# Shaping an antibody against a PadR family regulator

An aspartate on a helix, next to a patch of methionines, marks this site on a PadR family transcriptional regulator from Eubacteriales. The binder is an antibody Fv. Every structure and outcome here comes from computer prediction rather than an experiment.

Target: MANPKYGRHLPAFILLFLTKGSTYGSALLNRMKEEMPYNFSDGPAVYRALNELEKEEAVIAQWDTSAKGAAKKCYTITDKGMMMLTEFRKELDQLKKNMEYFLSEFDKIEDREENQ

Starting Fv: VH: DVQLQESGPSLVKPSQTLSLTCSVTGDSISSDFWSWIRKFPGNRLEYMGYVLEDDVTIYNPSLKSRISITRDTSKNQYYLDLNSVTTEDTATYYCANFGLDYWGQGTLVTVSA VL: DIVLTQSPATLSVTPGNSVSLSCRASQSVYLSFHWYQQKSHESPRLLIKYVNQLQSGIPSRFSGSGSGTDFTLSINSVETEDFGMYFCQQTNGLVYTFGGGTKLEIK

Predicted starting complex, target first:
């Protein structure tokens, strides 16, 4: 079973989007869907990641009852969340280098086939 | 205990570059993110920007063309460079960590012909 | 930029009385709102983070409240060491801003 990469790094993207301002979970999910090159919008996964980030104190939450309908939980990134985000940045930079290596080596396979 | 201390010139001429150093003791500069804040005459505070690891910086847009914040982990220092200063840049300059719970004592820099 | 407007600019109080300092944001800053104190010839001191989280070492007579755009710093029974400048700050988004300050002085 393949390990979904975007699931492993979902907390990083959540924190990244929260640096643009506090928001509630549904608005966050929509913004991620609209702005990211790949659609990995999965409501349950995003809310699970938000719960874990809150438990780790990387985000804090406040219930917003100002709009009609059910209250919505609004999330704010903390100083600890910013520090965790920079750790994620290092991990993603290393992953990027490995992906570039893979693609370069794959292109060499095509070159060998053409020169046969 | 983490301590921060600003150093640099107290007088700079207009159009020159204001350069300040923040020396950090009691912890490694690599363990936190580092900010510059200034206080103008009349008690107005301005958040100037901060440096993350590996030269990633966030600057106040009003300063973005003139400001540079850098660090040197081997000296446990980080720096402010503010280019093309005018008398309106006269202020007390503070270094602080990202969370603003540790501050230097502040250094007054006067920009005058 | 998000503008923070503090009022009043100066507040005169007799020690022992209670005061409230106001800060209004030009748009919602949610929980990304903080209070600082600066006494004469000292560096700023963080009092309260995230609206109402009193920082370690800060007396319990200080408290914060508010939401969205309207925030209040309350000092119960002002003591002589409390006189000085008070600044609000917002950190919602990439550009951080401070209010213009309220000077708390002896009446």
């Amino acid at each position: 079973m393949a390990n979904p990469k975007y699931g492993r790094h979902l907390p990083a993207f959540i924190l990244l989007f929260l640096t643009k301002g506090s928001t509630y979970g549904s608005a966050l999910l929509n913004r991620m869907k609209e702005e990211m090159p790949y659609n990995f919008s999965d409501g349950p996964a995003v809310y699970r990641a938000l719960n874990e980030l809150e438990k780790e104190e990387a985000v804090i939450a406040q219930w917003d009852t100002s709009a009609k309908g059910a209250a919505k939980k609004c999330y704010t990134i903390t100083d600890k969340g910013m520090m965790m985000l920079t750790e994620f940045r290092k991990e993603l930079d290393q992953l990027k280098k490995n992906m570039e290596y893979f693609l370069s080596e794959f292109d060499k396979i095509e070159d060998r086939e053409e020169n046969q | 205990d983490v301590q921060l201390q600003e150093s640099g010139p107290s007088l700079v001429k207009p159009s020159q570059t204001l350069s300040l150093t923040c020396s950090v003791t009691g912890d490694s500069i690599s363990s936190d993110f580092w900010s510059w804040i200034r206080k103008f005459p009349g008690n107005r505070l301005e958040y100037m920007g901060y440096v993350l690891e590996d030269d990633v910086t966030i600057y106040n847009p009003s300063l973005k063309s003139r400001i540079s914040i850098t660090r040197d982990t081997s000296k446990n220092q980080y720096y402010l460079d503010l280019n093309s200063v005018t008398t309106e840049d006269t202020a007390t300059y503070y270094c602080a960590n990202f969370g603003l719970d540790y501050w230097g004592q502040g250094t007054l820099v006067t920009v005058s012909a | 930029d998000i503008v923070l407007t503090q009022s009043p600019a100066t507040l005169s109080v007799t020690p022992g009385n209670s005061v409230s300092l106001s800060c209004r944001a030009s748009q919602s800053v949610y929980l990304s709102f903080h209070w600082y104190q600066q006494k004469s010839h000292e560096s700023p001191r963080l009092l309260i983070k995230y609206v109402n989280q009193l920082q370690s070492g800060i007396p319990s007579r200080f408290s914060g409240s508010g939401s969205g755009t309207d925030f209040t710093l309350s000092i119960n029974s002002v003591e002589t060491e409390d006189f000085g400048m008070y600044f609000c700050q917002q950190t919602n988004g990439l550009v951080y801003t401070f209010g213009g300050g309220t000077k708390l002085e002896i009446k």

H: and L: mark the heavy and light chains, each numbered sequentially rather than by an antibody scheme; unprefixed residues belong to the target. Each design is made from, and compared with, the template, meaning the best design so far.

Initially, the aspartate, D79, forms a salt bridge with L:K49. The heavy chain lies against helical M82, M83 and T86, while the light chain covers the strands around I60 and T76 and the loop at S22.

## Design 1

Q: Do H:D54K and H:I58L together help or hinder predicted binding, or neither?

A: They help, and both enter the template. In CDR-H2, H:D54 only grazes R89 and K90, and neither new residue holds a lasting contact. Nearby, H:E53 switches its salt bridge from K90 to R89 and H:V56 settles against R89, while L:Y50 gains a hydrogen bond to D79. The benefit may be indirect, and neither substitution can be credited alone.

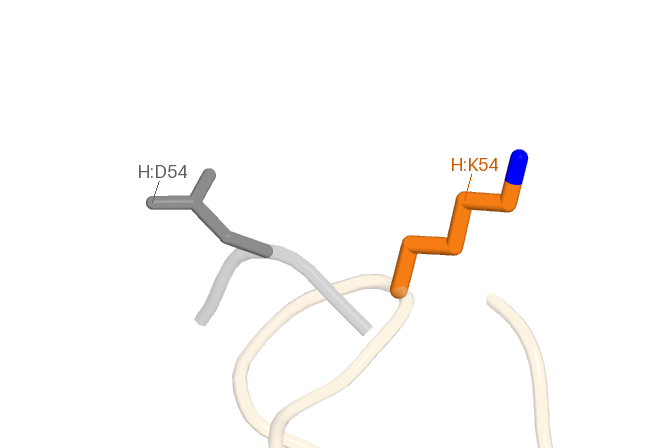
H:D54K, with the old binder laid onto the new pose, shows the old side chain in gray and the new in orange; target residues, blue in close-ups, are too distant to appear. These views use one predicted model apiece and draw its polar contacts as dashes; only those that persist from model to model count as bonds in the text.

## Design 2

Q: The H:F98R variant is predicted to bind better than the template. Agree or disagree?

A: Disagree; it is predicted to bind worse and is dropped. This CDR-H3 phenylalanine rests against D79 and M82. Arginine keeps M82 and forms a salt bridge with D79, but the light chain shifts. L:S32 gains a hydrogen bond to S22, L:L31 leaves T76, and L:Y50 loses T78 and its bond to the D79 backbone. Those losses may outweigh the charge pair.

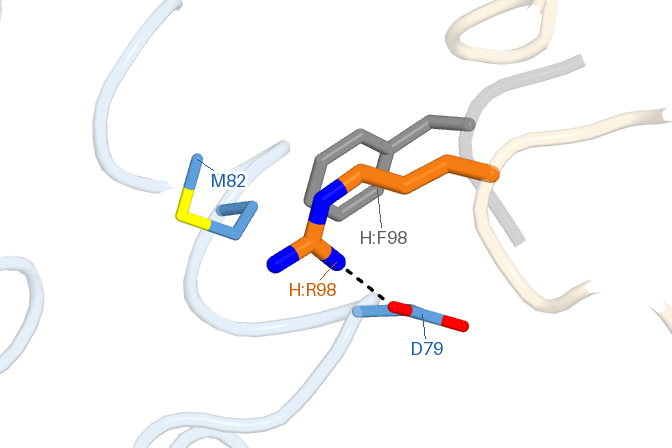
H:F98R is shown with D79 and M82.

## Design 3

Q: How does predicted affinity change with H:F33V and L:G93F?

A: It falls sharply, and the template stands. H:F33 in CDR-H1 covers M82, M83 and T86; L:G93 in CDR-L3 skims T19, K20 and G21. The variant cannot be placed reliably. Valine may underfill the methionine patch, or phenylalanine may crowd the target.

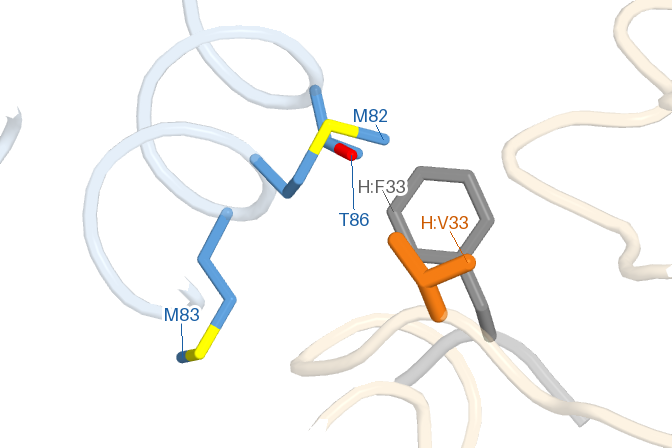
H:F33V is shown with M82, M83 and T86.

## Design 4

Q: What is your verdict on H:D32E for predicted binding: help, hindrance or neither?

A: Neither, really, so it is not kept. The longer CDR-H1 side chain lies against M83, which aspartate only brushes, but H:F33 loses its own M83 contact. One contact seems simply to replace another.

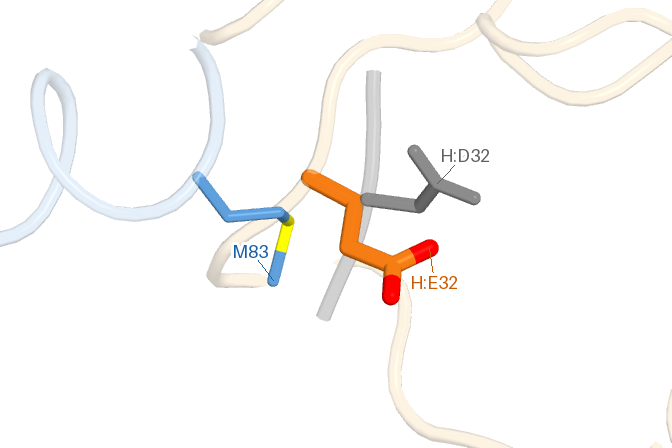
H:D32E is shown with M83.

## Design 5

Q: L:L31N makes a stronger binder in the model. True or false?

A: False; modelled binding is far weaker, and leucine stays. In CDR-L1, it lies across I60, Q62 and T76. Asparagine keeps I60 and Q62, even hydrogen bonding to Q62, but loses T76. A polar amide is probably a poor replacement for nonpolar cover on these strands.

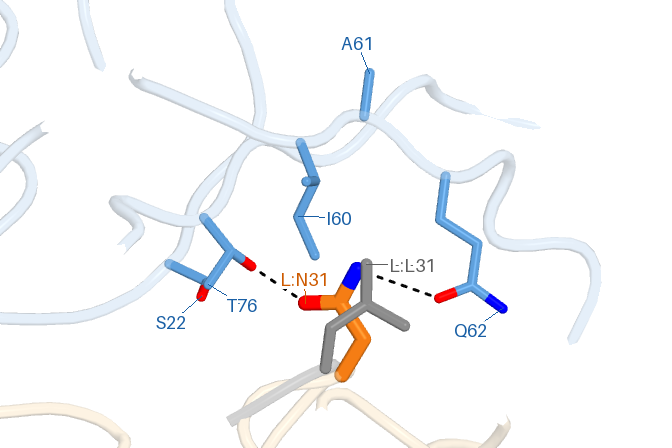
L:L31N is shown with S22, I60, A61, Q62 and T76.

## Design 6

Q: What happens to predicted affinity with H:Y50W?

A: It rises, and tryptophan joins the template. The CDR-H2 tyrosine hardly reaches M82, and tryptophan has no persistent target contact. H:E53 now lies against R89 in place of H:V56. The larger ring might brace the binder's loops, but the contacts do not explain the gain.

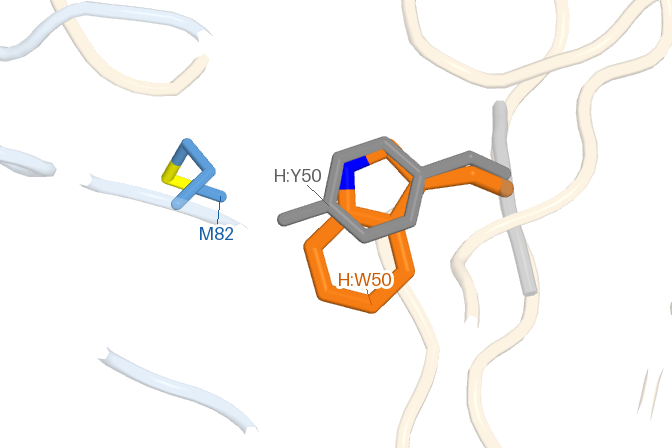
H:Y50W is shown with M82.

## Design 7

Q: With H:W50 in place, is H:F98R a help or a hindrance to predicted binding, or neither?

A: A large hindrance, so it is dropped. Arginine again bridges to D79 and keeps phenylalanine's M82 contact. L:L31 again loses T76, and L:Y50 loses a hydrogen bond to D79. In this setting, arginine appears to unsettle the light chain's fit.

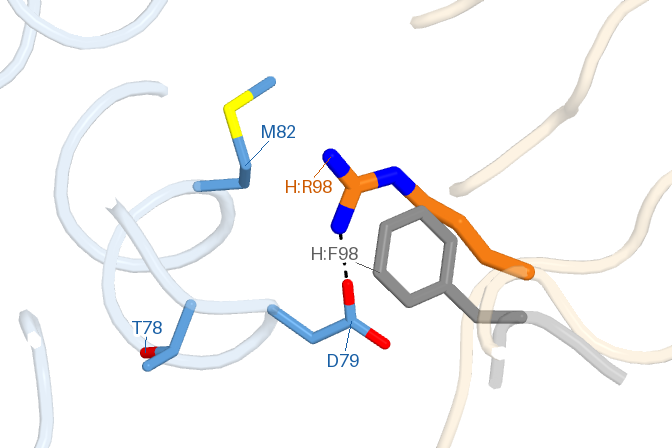
H:F98R is shown with T78, D79 and M82, with the old binder laid onto the new pose.

## Design 8

Q: H:S30T with L:N52S improves predicted binding. Do you agree?

A: No; it is about equal, and the template is unchanged. These CDR-H1 and CDR-L2 positions have no regular target contact before or after, which probably explains their tolerance. H:E53 loses its close packing with R89 at little apparent cost.

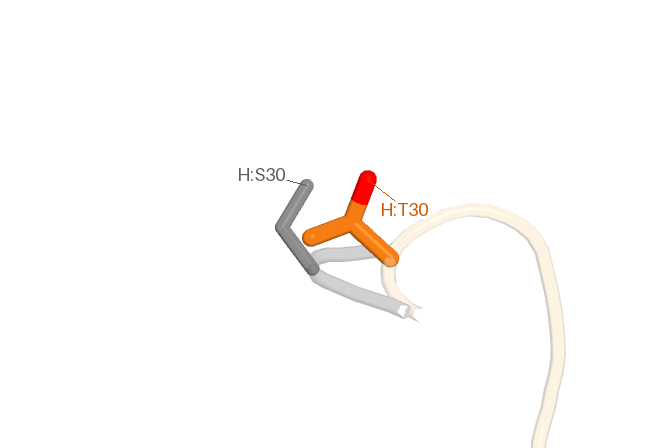
H:S30T is shown, with no target residue near enough to draw.

## Design 9

Q: Where does predicted affinity go with L:G93S and L:L94R?

A: Steeply down, so neither is kept. In CDR-L3, serine loses glycine's faint contact with T19 through G21. L:L94 rests against K20, whereas arginine only grazes T19. L:L31 also loses T76, and L:Y50 a hydrogen bond to D79. Repulsion from K20 or reduced backbone freedom could be responsible.

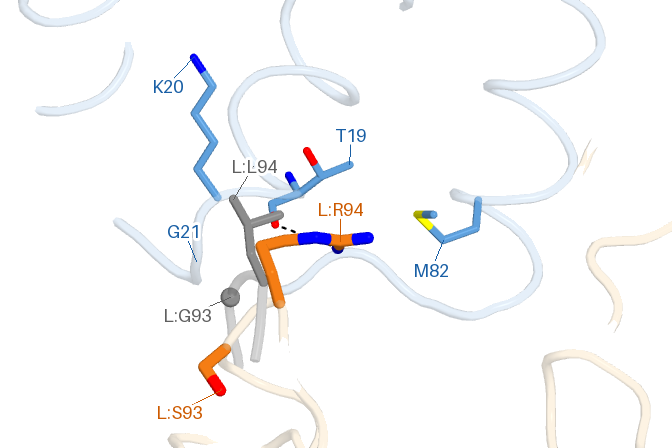
L:L94R and L:G93S are shown with T19, K20, G21 and M82.

## Design 10

Q: Would you call H:F98R with L:S32A a help, a hindrance or neither for predicted binding?

A: A help, and both are carried forward. Arginine again bridges to D79 and touches M82. In CDR-L1, serine brushes S22 and T76, alanine only T76. This time L:L31 keeps T76 and adds A61, and L:Y50 keeps its bonds, although H:D101 comes near the like-charged D79.

Only L:S32A separates this from design 7, so alanine makes the difference when arginine is present. Removing the hydroxyl may let the light chain stay seated while the salt bridge forms.

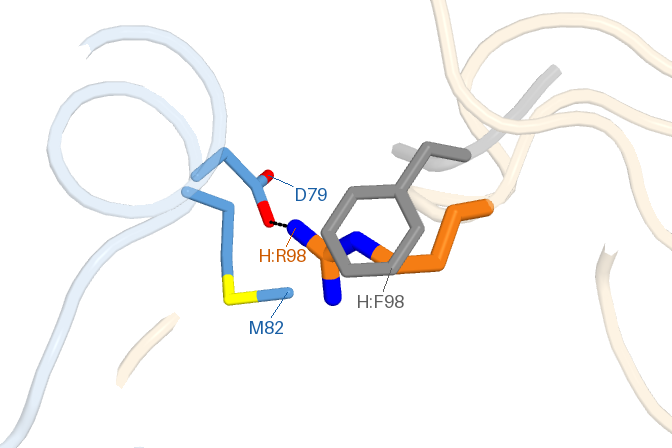
H:F98R is shown with D79 and M82.

## Design 11

Q: The L:A32V variant is expected to outdo the template. Agree or disagree?

A: Disagree; it is expected to bind far worse, and alanine stays. Alanine just reaches T76, while the valine variant has no dependable pose. Branched valine is probably too bulky for this space.

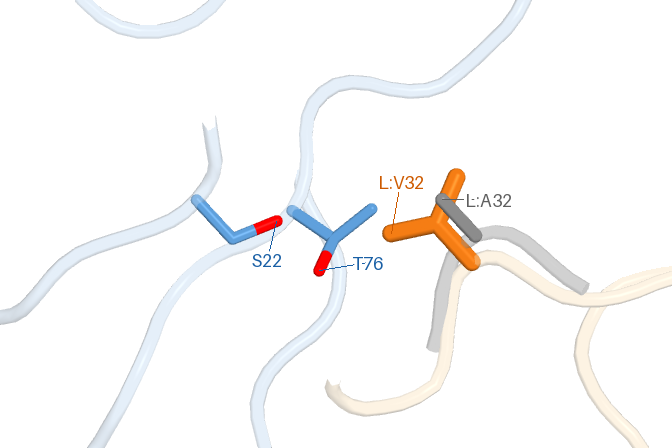
L:A32V is shown with S22 and T76, with the variant laid onto the earlier design's pose.

## Design 12

Q: What do L:T91S and L:L94G do to predicted affinity?

A: They lower it and are discarded. Neither residue at L:91 engages the target consistently. Glycine gives up leucine's contact with K20 and merely skims T19, and L:Y50 loses a hydrogen bond to D79. As in design 9, leucine's contact may matter, but neither design isolates it.

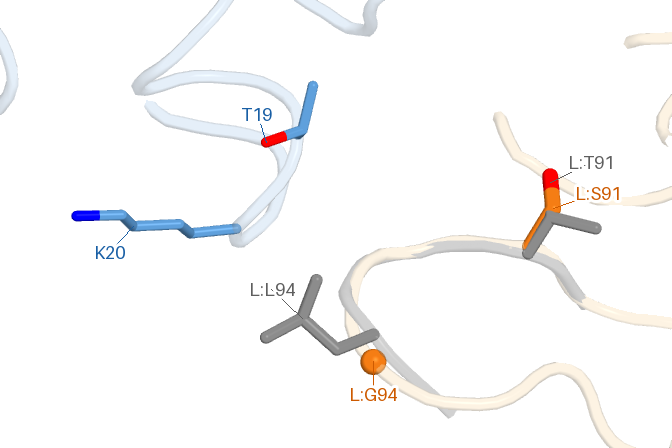
L:L94G and L:T91S are shown with T19 and K20.

## Design 13

Q: Are H:R98F and L:A32G a help, a hindrance or neither in the model?

A: A major hindrance; the template stands. Phenylalanine retains M82 but gives up the D79 salt bridge, and glycine, like alanine, grazes T76. H:D101 moves away from D79, L:Y50 loses a hydrogen bond there, and H:E53 loses packing with R89. Since phenylalanine serves in earlier templates, glycine may contribute by loosening CDR-L1.

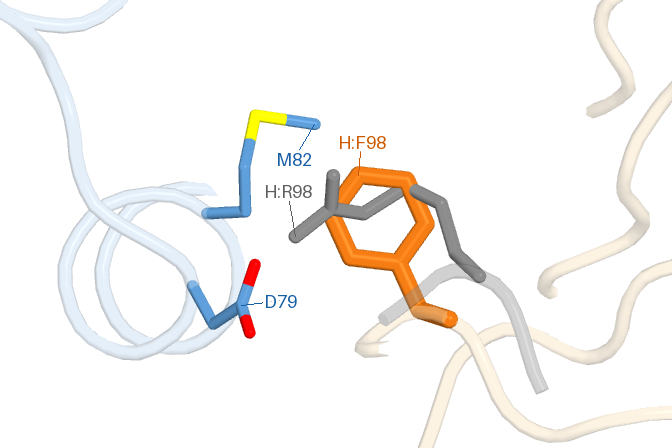
H:R98F is shown with D79 and M82.

## Design 14

Q: L:Y30Q with L:N92Q strengthens predicted binding. True or false?

A: False; it weakens greatly, and both are rejected. L:Y30 in CDR-L1 lies against S22 and C74, and L:N92 in CDR-L3 hydrogen bonds to the S22 side chain and backbone. No trustworthy pose emerges. Losing the ring or lengthening the amide could each disrupt this fit.

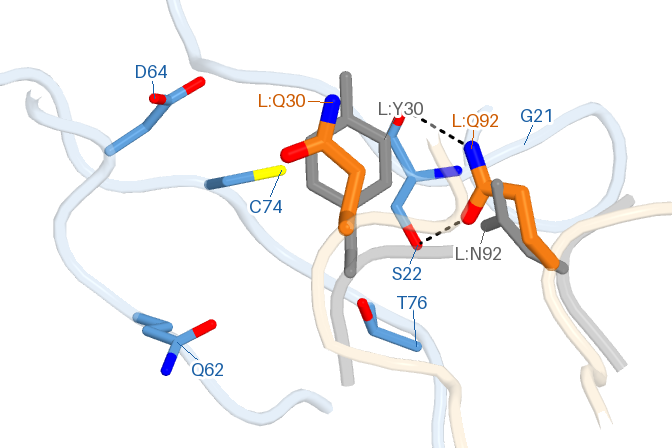
L:Y30Q and L:N92Q are shown with G21, S22, Q62, D64, C74 and T76.

## Design 15

Q: How does predicted affinity respond to L:Y30K?

A: It drops heavily, so tyrosine remains. This substitution alone leaves the pose uncertain. Flexible, charged lysine presumably cannot replace a flat ring against S22 and C74, a reading that also fits design 14.

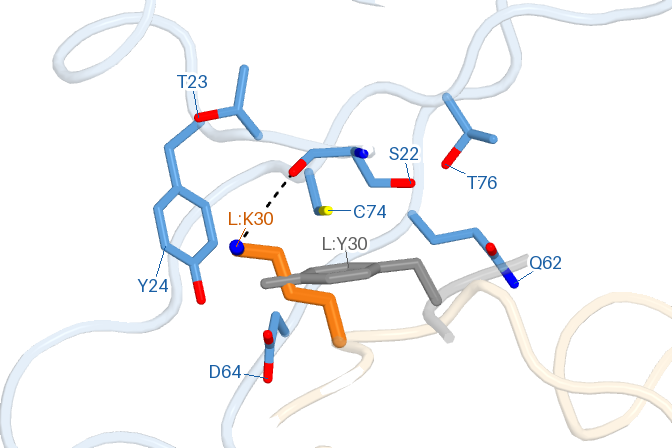
L:Y30K is shown with S22, T23, Y24, Q62, D64, C74 and T76.

## Design 16

Q: What is your verdict on H:V56I with L:L31N for predicted binding?

A: A severe hindrance; neither is adopted. H:V56 in CDR-H2 only brushes R89, while L:L31 covers I60, A61, Q62 and T76. The variant has no reliable placement. Design 5 makes asparagine the likelier cause, though isoleucine's effect is unknown.

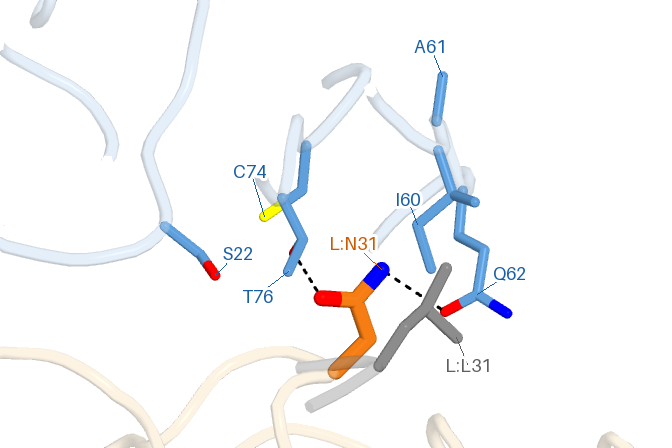
L:L31N is shown with S22, I60, A61, Q62, C74 and T76.

## Design 17

Q: H:G99K with L:L31H is predicted to beat the template. Do you agree?

A: No; predicted binding is far worse, and the template stays. H:G99 in CDR-H3 skims D79, and L:L31 covers the strands. The new pose is too uncertain to read. Lysine may not fit despite its complementary charge, or histidine may be too polar, as asparagine seems to be.

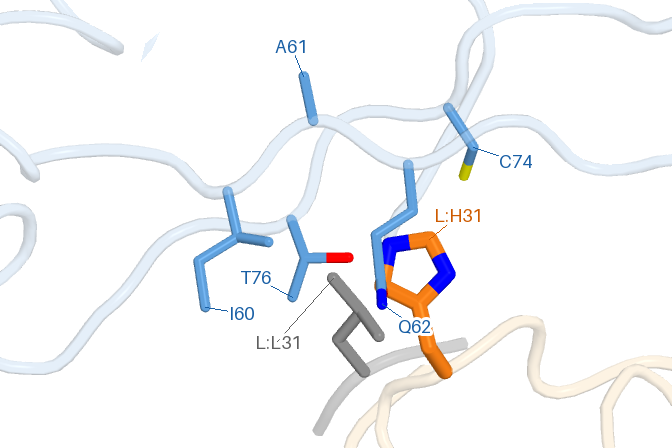
L:L31H is shown with I60, A61, Q62, C74 and T76.

## What the predictions favor

The best overall is design 10, carrying H:D54K, H:I58L, H:Y50W, H:F98R and L:S32A. Its modelled interface is confident, and its predicted binding is far better than at the start.

Final Fv: VH: DVQLQESGPSLVKPSQTLSLTCSVTGDSISSDFWSWIRKFPGNRLEYMGWVLEKDVTLYNPSLKSRISITRDTSKNQYYLDLNSVTTEDTATYYCANRGLDYWGQGTLVTVSA VL: DIVLTQSPATLSVTPGNSVSLSCRASQSVYLAFHWYQQKSHESPRLLIKYVNQLQSGIPSRFSGSGSGTDFTLSINSVETEDFGMYFCQQTNGLVYTFGGGTKLEIK

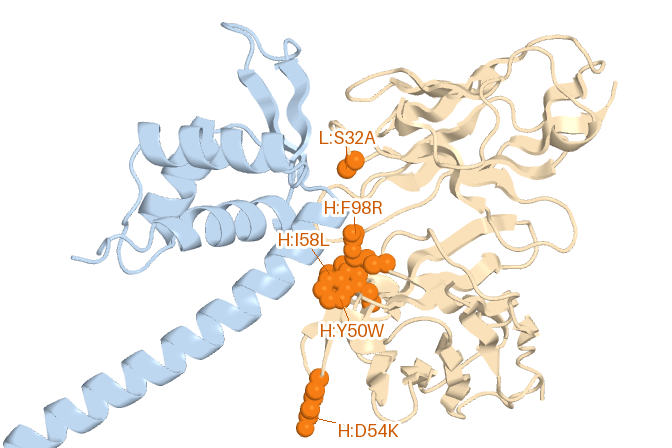
The final complex shows the target in pale blue, the binder in pale orange and side chains that differ from the start as orange spheres.

Around D79, the predictions favor salt bridges from L:K49 and H:R98 and hydrogen bonds from L:Y50. Arginine at H:98 pays off only with alanine at L:32, not serine or valine.

They also favor leucine at L:31 on the strands and tyrosine at L:30 against S22 and C74. H:F33 on the methionines, L:N92 at S22 and L:L94 at K20 look worth keeping, though each is changed only alongside another residue. In CDR-H2, H:L52 meets T86, H:E53 pairs with R89, and tryptophan is preferred at H:50 without lasting target contact.

The changes to avoid are polar replacements for L:L31, loss of the L:Y30 ring, bulk at L:32, and new polar contacts that cost the light chain its existing fit.